Design review: a nanobody against an archaeal protein adenylyltransferase

The target is a protein adenylyltransferase from Methanomicrobiaceae; the sequence shown may be a single domain of it.

Target sequence: MKQVDPTKAILTKEEVISILKKEMPYLKEHFNVSEIALFGSYARDEADIKSDIDILVTYSKTPGMISFMKLENYLTDLFGVKVDLVLKNALRPNIGKSVLNEAMYA

Starting nanobody, numbered sequentially along the chain: QVQLVQSGGGLVQAGGSLRLSCAASVRLSSIMFMGWYRQAPGKQRELVADISSGGSTHYADSGKGRFTISRDNAKNTVYLQMNRLKPEDTAVYYCHALFPNGRRREAWGQGTQVTVSS

Predicted complex (target, then binder):
Amino acid sequence: MKQVDPTKAILTKEEVISILKKEMPYLKEHFNVSEIALFGSYARDEADIKSDIDILVTYSKTPGMISFMKLENYLTDLFGVKVDLVLKNALRPNIGKSVLNEAMYA
Amino acid sequence: QVQLVQSGGGLVQAGGSLRLSCAASVRLSSIMFMGWYRQAPGKQRELVADISSGGSTHYADSGKGRFTISRDNAKNTVYLQMNRLKPEDTAVYYCHALFPNGRRREAWGQGTQVTVSS
């Protein structure tokens, strides 16, 4: 049977968080992640098969763009769903409040 | 639609300096990373330098110690100061922006030729 992920369109916010929690030691060591959180449609239980997974990240060491994109690609491969990775410090003030209110930290 | 408009560049003798500019049509605070890539004839495009929304800078080895990326938030402009230029720095330089969301994830400037004569 082809490796099809029957849960791709139905990953729950709890499943996303569980996976992130398992990965946290690796993310801390290899990507300098200090905090990671789910936000957006997955955090609101509004995701469909077209939805990207929105992930908020804080680093212990500020990344360059290449390192940032490598983490985004790693997470995309991990979930099998496109990940939109966002630096917490890049949030605009008005939009940032709603993101921070819905964010689920791993 | 975000526009990145480049200026600067041109012909300079080895050992000289150039300053590249890239003006964005949106506030720089809405951009997660801005940076500069270059592409020499027959070579792949390579990152030269980037600057994060928080101001942290990173440099490729090829220009480290000679190139400085900076920004002016009031002018929505990012700069690449290139000092002690070498013929090997000859390339088309592209400004690049990476945004926080996935709709229009990145934007590119039109490119500017930098030619360093020996």

Every structure and every effect on binding described here was computed, and none was measured.

The first design carried D50P. Asp50, in CDR2, packed against the target's Gly64 and Met65, and its side chain hydrogen-bonded to the backbone of Met65. Re: D50P on this binder, the prediction was that it would bind the target far more loosely. The model could not place the variant with confidence, so its new contacts are unknown. A likely reason is that proline's side chain cannot form the hydrogen bond that Asp50 made. The starting design stayed the reference.

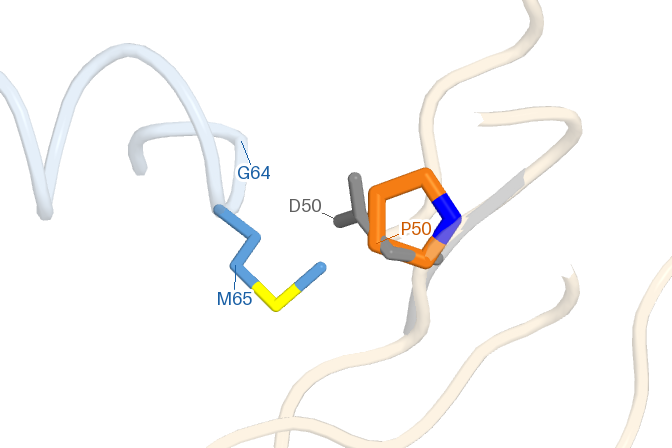
D50P laid onto the earlier design's pose, with the old side chain in gray, the new one in orange and the target's Gly64 and Met65 in blue. Here and below, any dashes link polar atoms that lie close in one sampled model; a bond that most other predictions lack is treated as absent in the text.

The next design carried S53V. Ser53, also in CDR2, packed only against the target's Ala90. So, the S53V variant versus the best design so far: it was predicted to bind tighter, by a plain margin. Val53 kept Ala90 and added Asn89. Valine is larger and more hydrophobic than serine, which probably suits the surface around Ala90. S53V was carried forward.

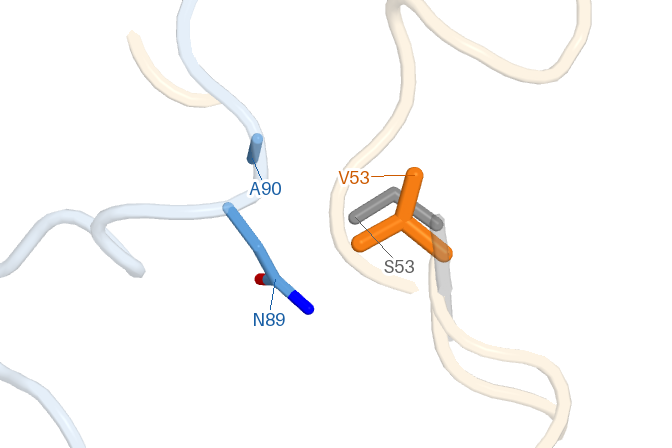
S53V beside the target's Asn89 and Ala90.

V53S + R105K came next. Val53 packed against Asn89 and Ala90. Arg105, in CDR3, formed a salt bridge with the target's Glu72, and its side chain hydrogen-bonded to the backbone of Leu85. With V53S + R105K, the binder was predicted to bind the target less tightly. Ser53 touched only Ala90 again, while Lys105 formed salt bridges with both Glu72 and Asp84 but lost the bond to Leu85. Undoing the valine probably accounts for part of the loss; the share due to lysine is unclear. Neither substitution was kept.

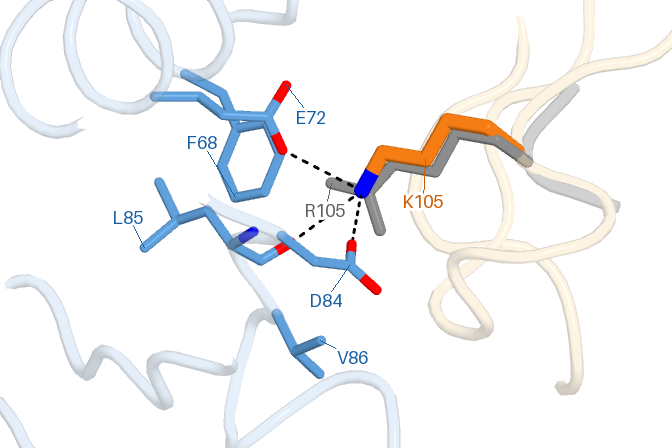
R105K near the target's Phe68, Glu72, Asp84, Leu85 and Val86.

The following design paired H58K + R105L. His58, in CDR2, packed against Pro63 and Gly64 of the target, and its side chain hydrogen-bonded to the backbone of Gly64. Arg105 still held Glu72 and the Leu85 backbone. Re: H58K + R105L on this binder, the predicted result was much looser binding. Lys58 kept its packing but not its hydrogen bond, and Leu105 had no steady contact. An uncharged leucine cannot pair with Glu72, which probably hurt, though the two substitutions were not separated. The best design so far was unchanged.

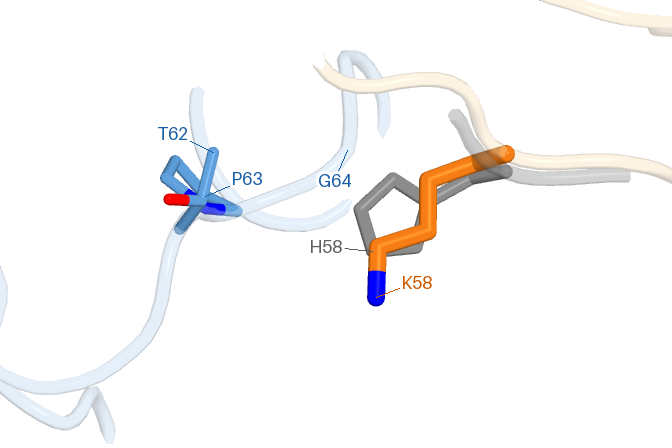
H58K beside the target's Thr62, Pro63 and Gly64.

S30I + S56Y followed. Ser30, in CDR1, made only a light contact with the target's Arg92, and Ser56, in CDR2, packed against Thr62. So, the S30I + S56Y variant versus the best design so far: it was predicted to bind weaker. Ile30 lost the light contact with Arg92, while Tyr56 still packed against Thr62. These small changes do not explain the result, and the design was set aside.

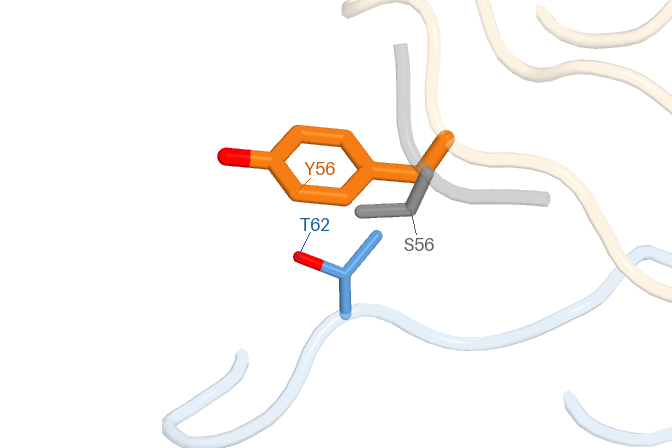
S56Y beside the target's Thr62.

Another pair was S56G + L98S. Ser56 packed against Thr62; Leu98, in CDR3, packed against the target's Met65 and Phe68. With S56G + L98S, the binder was predicted to bind much less tightly. Gly56 and Ser98 kept only slight contacts, with Thr62 and Met65. Pro100 lost Val86 and Arg105 lost its bond to the Leu85 backbone, although Ser29 gained a hydrogen bond to Arg92. Small, polar serine probably fills the hydrophobic site at Met65 and Phe68 poorly, but the pair does not isolate that effect. The best design so far kept Ser56 and Leu98.

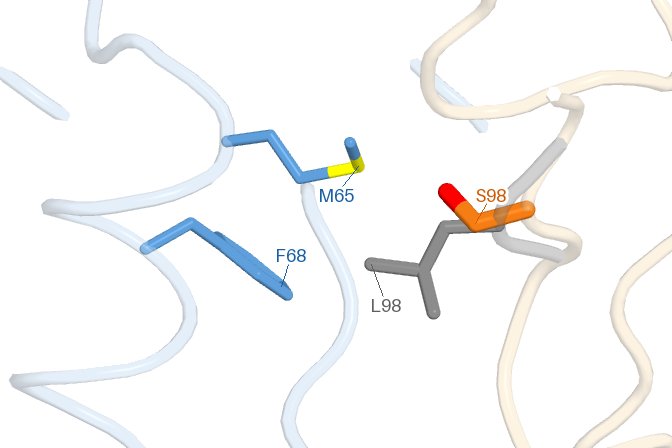
L98S near the target's Met65 and Phe68.

L98W then tested the same CDR3 position alone, where Leu98 packed against Met65 and Phe68. Re: L98W on this binder, much looser binding was predicted. Trp98 kept both contacts and added Met69. Elsewhere, however, Val53 lost Asn89, and His58 lost Pro63 and its bond to the Gly64 backbone. Tryptophan's bulk may have gained local contact at the expense of the rest of the interface. Leu98 was retained.

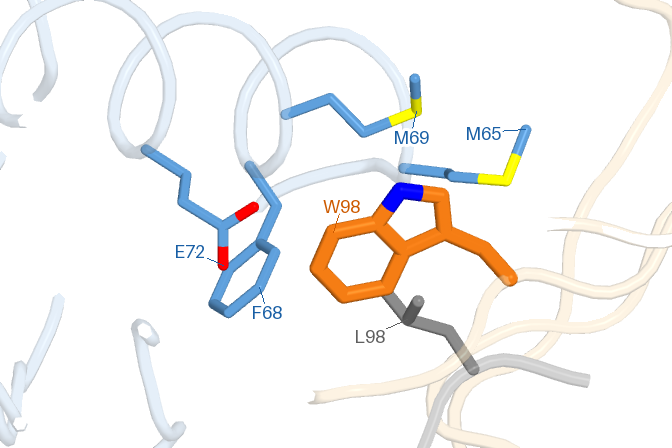
L98W near the target's Met65, Phe68, Met69 and Glu72.

V53S returned in V53S + R105Q. Val53 packed against Asn89 and Ala90, and Arg105 held Glu72 and the Leu85 backbone. So, the V53S + R105Q variant versus the best design so far: weaker binding was predicted. Ser53 kept only Ala90, Gln105 had no steady contact, and Pro100 lost Val86. Glutamine has no charge to pair with Glu72, a probable contributor alongside the loss of valine. Neither substitution was carried forward.

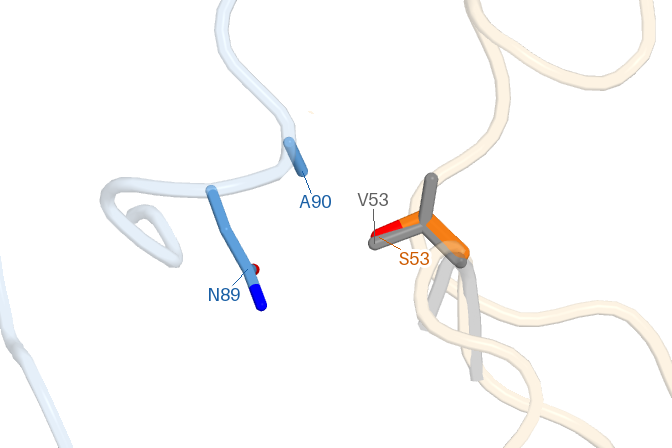
V53S beside the target's Asn89 and Ala90.

In S52N + L98F, Ser52 of CDR2 had touched Thr62 only lightly, while Leu98 packed against Met65 and Phe68. With S52N + L98F, the binder was predicted to bind less tightly. Asn52 lightly touched Thr62 and Leu87, and Phe98 added Met69. But Phe33 and His58 lost Pro63, Val53 lost Asn89, and Arg105 came close to the like-charged Lys82. The larger side chain at 98 may again have cost contacts elsewhere, though S52N clouds the reading. The best design so far stood.

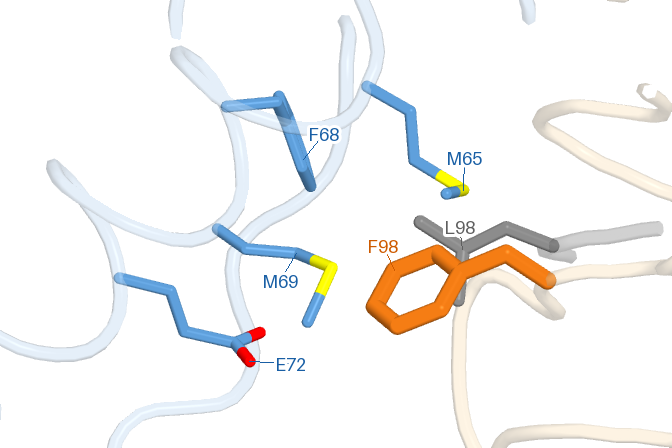
L98F near the target's Met65, Phe68, Met69 and Glu72.

F33D + H96W changed two loops. Phe33, in CDR1, packed against Pro63, Gly64, Met65, Phe68 and Leu87 of the target; His96, in CDR3, packed against Met65. Re: F33D + H96W on this binder, the prediction was far looser binding. The model gave no reliable placement for either new residue. A charged aspartate probably fits poorly among those largely hydrophobic neighbors, but the effect of H96W cannot be separated. Both original residues stayed.

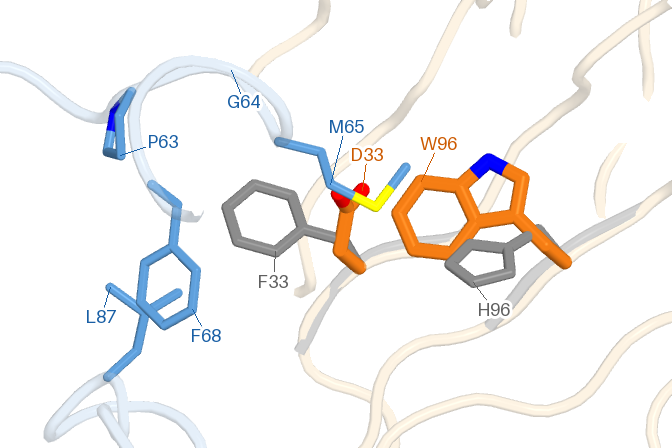
F33D and H96W, laid onto the earlier design's pose, with the target's Pro63, Gly64, Met65, Phe68 and Leu87.

F33A + S56D came next, replacing Phe33, with its same five contacts, and Ser56, which packed against Thr62. So, the F33A + S56D variant versus the best design so far: it was predicted to bind much weaker. Again the binding pose was too uncertain to read contacts from. Alanine is too small to replace the contact surface of phenylalanine, a likely factor, with S56D's share unknown. The best design so far did not change.

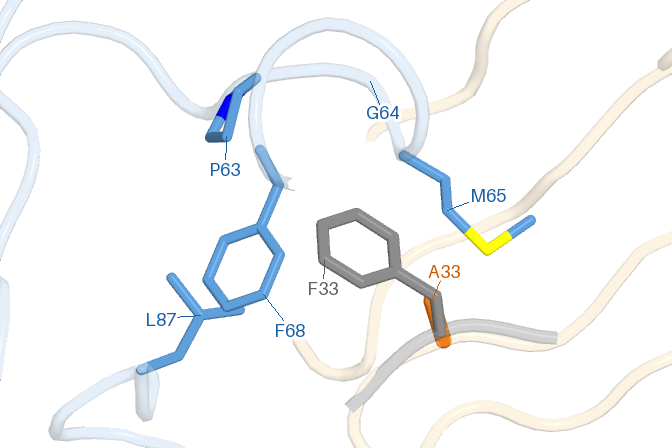
F33A, laid onto the earlier design's pose, with the target's Pro63, Gly64, Met65, Phe68 and Leu87.

G54N was made alone in CDR2, where Gly54 only lightly touched the target's Asn89. With G54N, the binder was predicted to bind the target about as tightly. Asn54 packed against Thr62 and hydrogen-bonded to it, yet these added contacts brought no clear predicted benefit. The contacts do not show why, and Gly54 was kept.

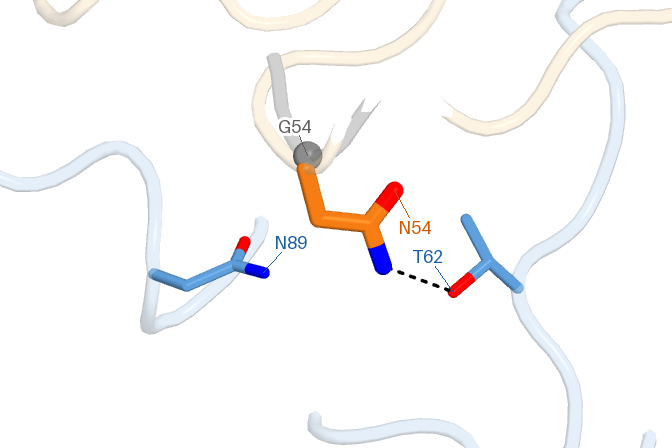
G54N near the target's Thr62 and Asn89.

P100L was also made alone. Pro100, in CDR3, packed against the target's Val86. Re: P100L on this binder, looser binding was predicted. Leu100 packed against Ala90 instead of Val86, while Met32 lost Ala90, Val53 lost Asn89 and His58 lost Pro63. Leucine is hydrophobic too, so the loss more likely reflects the shifted contacts than polarity. Pro100 remained.

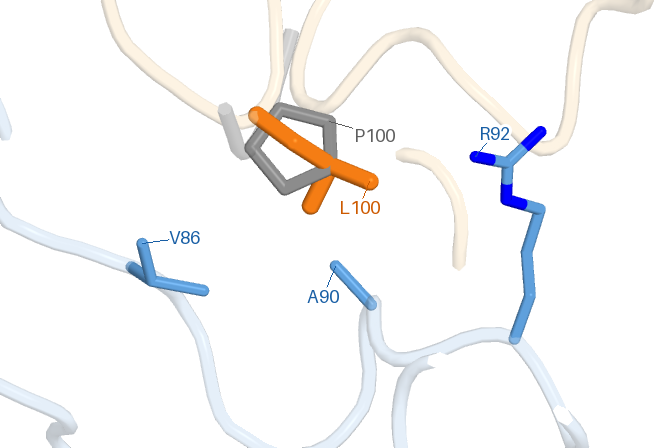
P100L near the target's Val86, Ala90 and Arg92.

F33Y + P100Y revisited both positions: Phe33 with its five contacts, and Pro100 against Val86. So, the F33Y + P100Y variant versus the best design so far: it was predicted to bind far tighter. Tyr33 kept all five contacts, and its side chain added a hydrogen bond to the backbone of Pro63. Tyr100 kept Val86, packed against Phe39 and hydrogen-bonded to Asp54. Leu98 gained Met69, and Arg104 gained Met69 and a salt bridge with Glu72, while Arg105 lost its own bonds to Glu72 and Leu85. Tyrosine's mix of aromatic surface and a polar hydroxyl probably suits both sites, but the pair does not show which mattered more. Both substitutions joined S53V in the best design so far.

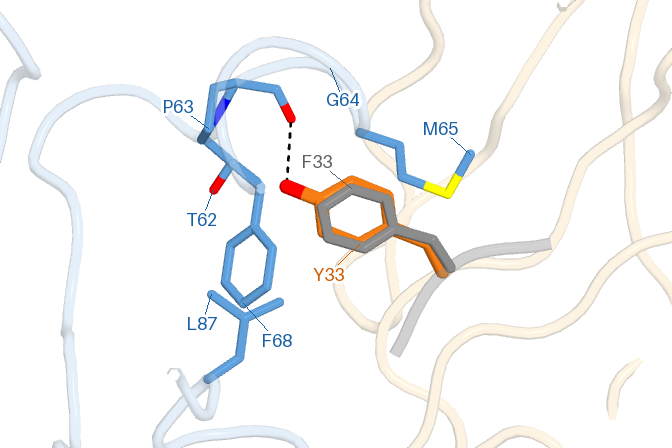
F33Y near the target's Thr62, Pro63, Gly64, Met65, Phe68 and Leu87.

S29Q + R104W was built on that design. Ser29, in CDR1, lightly touched Asn89 and Ala90. Arg104, in CDR3, packed against Met69 and Asp84, formed a salt bridge with Glu72 and hydrogen-bonded to Asp84 through its own backbone. With S29Q + R104W, the binder was predicted to bind less tightly. Gln29 touched the same residues lightly. Trp104 packed against Met69, Glu72 and Asp84 and hydrogen-bonded to Glu72 and the Leu85 backbone, but Leu98 lost Met69. Losing arginine's positive charge beside two acidic residues is a plausible reason. Arg104 was kept.

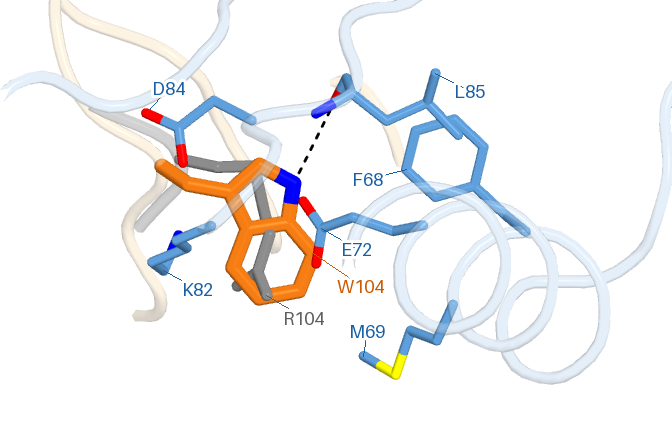
R104W near the target's Phe68, Met69, Glu72, Lys82, Asp84 and Leu85.

H96P + R104Y changed His96, which packed against Met65, and Arg104, with the contacts just described. Re: H96P + R104Y on this binder, the prediction was looser binding. Pro96 still packed against Met65. Tyr104 kept Glu72, Asp84 and the backbone bond to Asp84, but lost Met69 and the salt bridge. Leu47 lost Met65, His58 its bond to Gly64, and Leu98 its contact with Phe68. The missing positive charge may again have contributed, though H96P was not tested separately. The best design so far held.

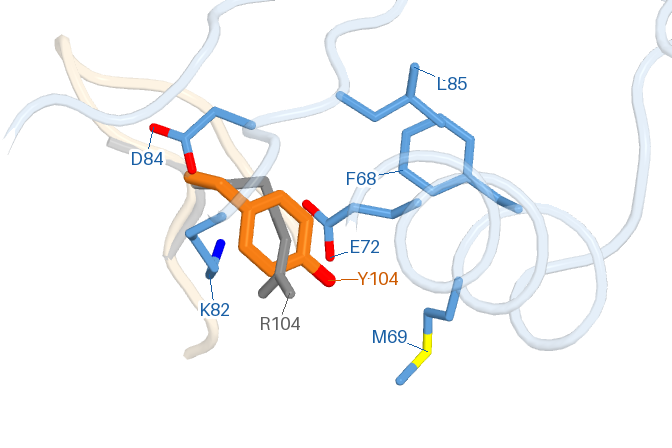
R104Y near the target's Phe68, Met69, Glu72, Lys82, Asp84 and Leu85.

In M32V + S52T, Met32 of CDR1 had packed against Phe68, Val86, Leu87 and Ala90, while Ser52 only lightly touched Thr62. So, the M32V + S52T variant versus the best design so far: much weaker binding was predicted. Val32 kept just a slight contact with Leu87, and Thr52 lightly touched Thr62 and Pro63. Leu47 lost Met65 and Ile66, and Val53 lost Asn89, although His58 gained a bond to the Thr62 backbone. Valine's shorter side chain probably covers less of the hydrophobic surface, with some doubt because of S52T. Neither was kept.

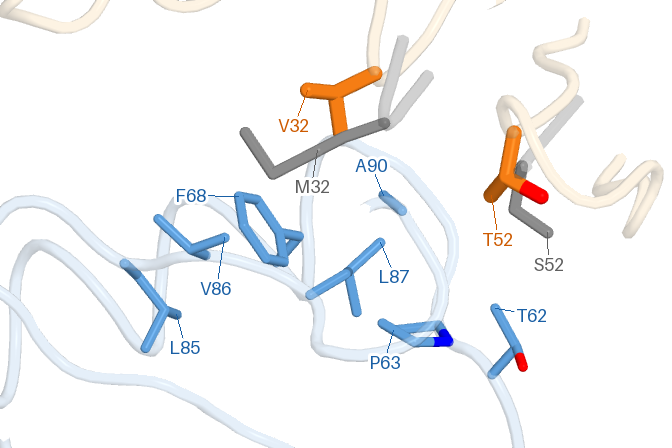
M32V and S52T near the target's Thr62, Pro63, Phe68, Leu85, Val86, Leu87 and Ala90.

S30G + R103L altered two lightly engaged residues: Ser30 near Ala90, and Arg103, in CDR3, near Asp52 and Asp84. With S30G + R103L, the binder was predicted to bind about as tightly. Gly30 lightly touched Ala90 and Arg92, and Leu103 lightly touched the same two aspartates. Such slight contacts probably contributed little to begin with. The best design so far was left as it was.

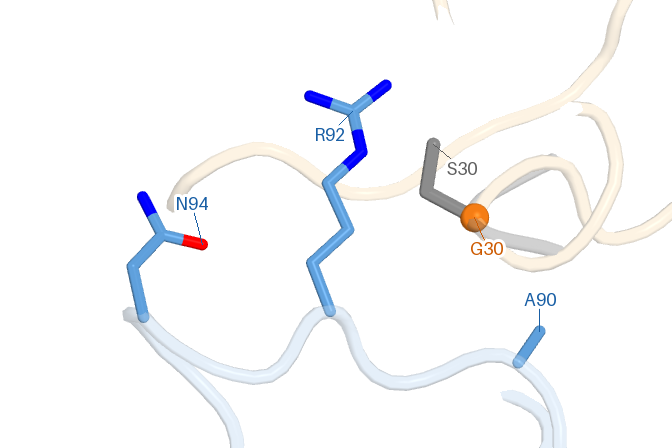
S30G near the target's Ala90, Arg92 and Asn94.

D50R + G102D paired Asp50, which packed against Gly64 and Met65 and bonded to the Met65 backbone, with Gly102, a CDR3 residue lightly touching Asp54 and Asp84. Re: D50R + G102D on this binder, far looser binding was predicted. No dependable pose emerged for the new residues. Replacing Asp50's negative side chain with a positive one probably disturbed its site, but G102D may also have contributed. Neither substitution was adopted.

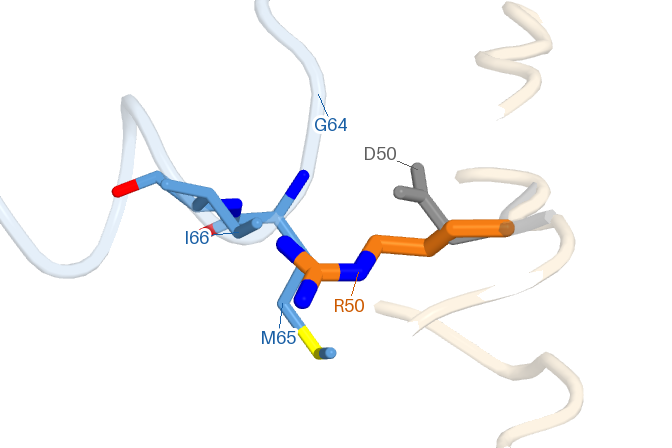
D50R, laid onto the earlier design's pose, with the target's Gly64, Met65 and Ile66.

The best design overall was therefore the one carrying S53V + F33Y + P100Y, predicted to bind far more tightly than the starting nanobody.

Final nanobody sequence: QVQLVQSGGGLVQAGGSLRLSCAASVRLSSIMYMGWYRQAPGKQRELVADISVGGSTHYADSGKGRFTISRDNAKNTVYLQMNRLKPEDTAVYYCHALFYNGRRREAWGQGTQVTVSS

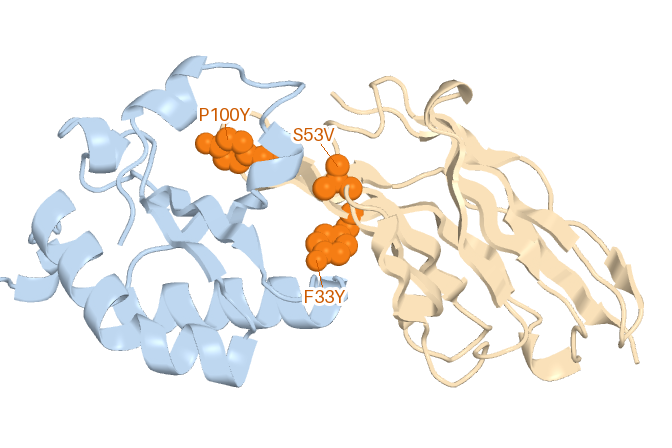
The whole final complex, with the target in pale blue, the binder in pale orange and the side chains that differ from the start as orange spheres.

For this target, the predictions favor a hydrophobic and aromatic core with a few well-placed polar groups. Position 33 wants a large aromatic, with tyrosine in the best design; aspartate and alanine both appeared in designs that fared far worse. Position 98 favors leucine: tryptophan alone was much worse, and serine and phenylalanine lost in pairs. Position 53 favors valine over serine, and position 32 seems to favor methionine's longer side chain. At position 100, tyrosine succeeded alongside F33Y, whereas leucine alone did not.

Asp50 is best left alone, since proline by itself was costly and arginine failed in a pair. His58 appears useful for its bond to the target's backbone, though its one replacement was tested alongside another. Near the target's Glu72 and Asp84, keep a positive charge: arginine at 104 is favored in the final design, though both replacements came in pairs. Arg105 held Glu72 before the two tyrosines arrived, and its role afterward is untested.

Positions 30, 54 and 103 look more tolerant, at least for the neutral changes seen here, while 56 and 96 remain unresolved. Avoid trading the core for a single larger contact: added local packing at 98 came with losses elsewhere.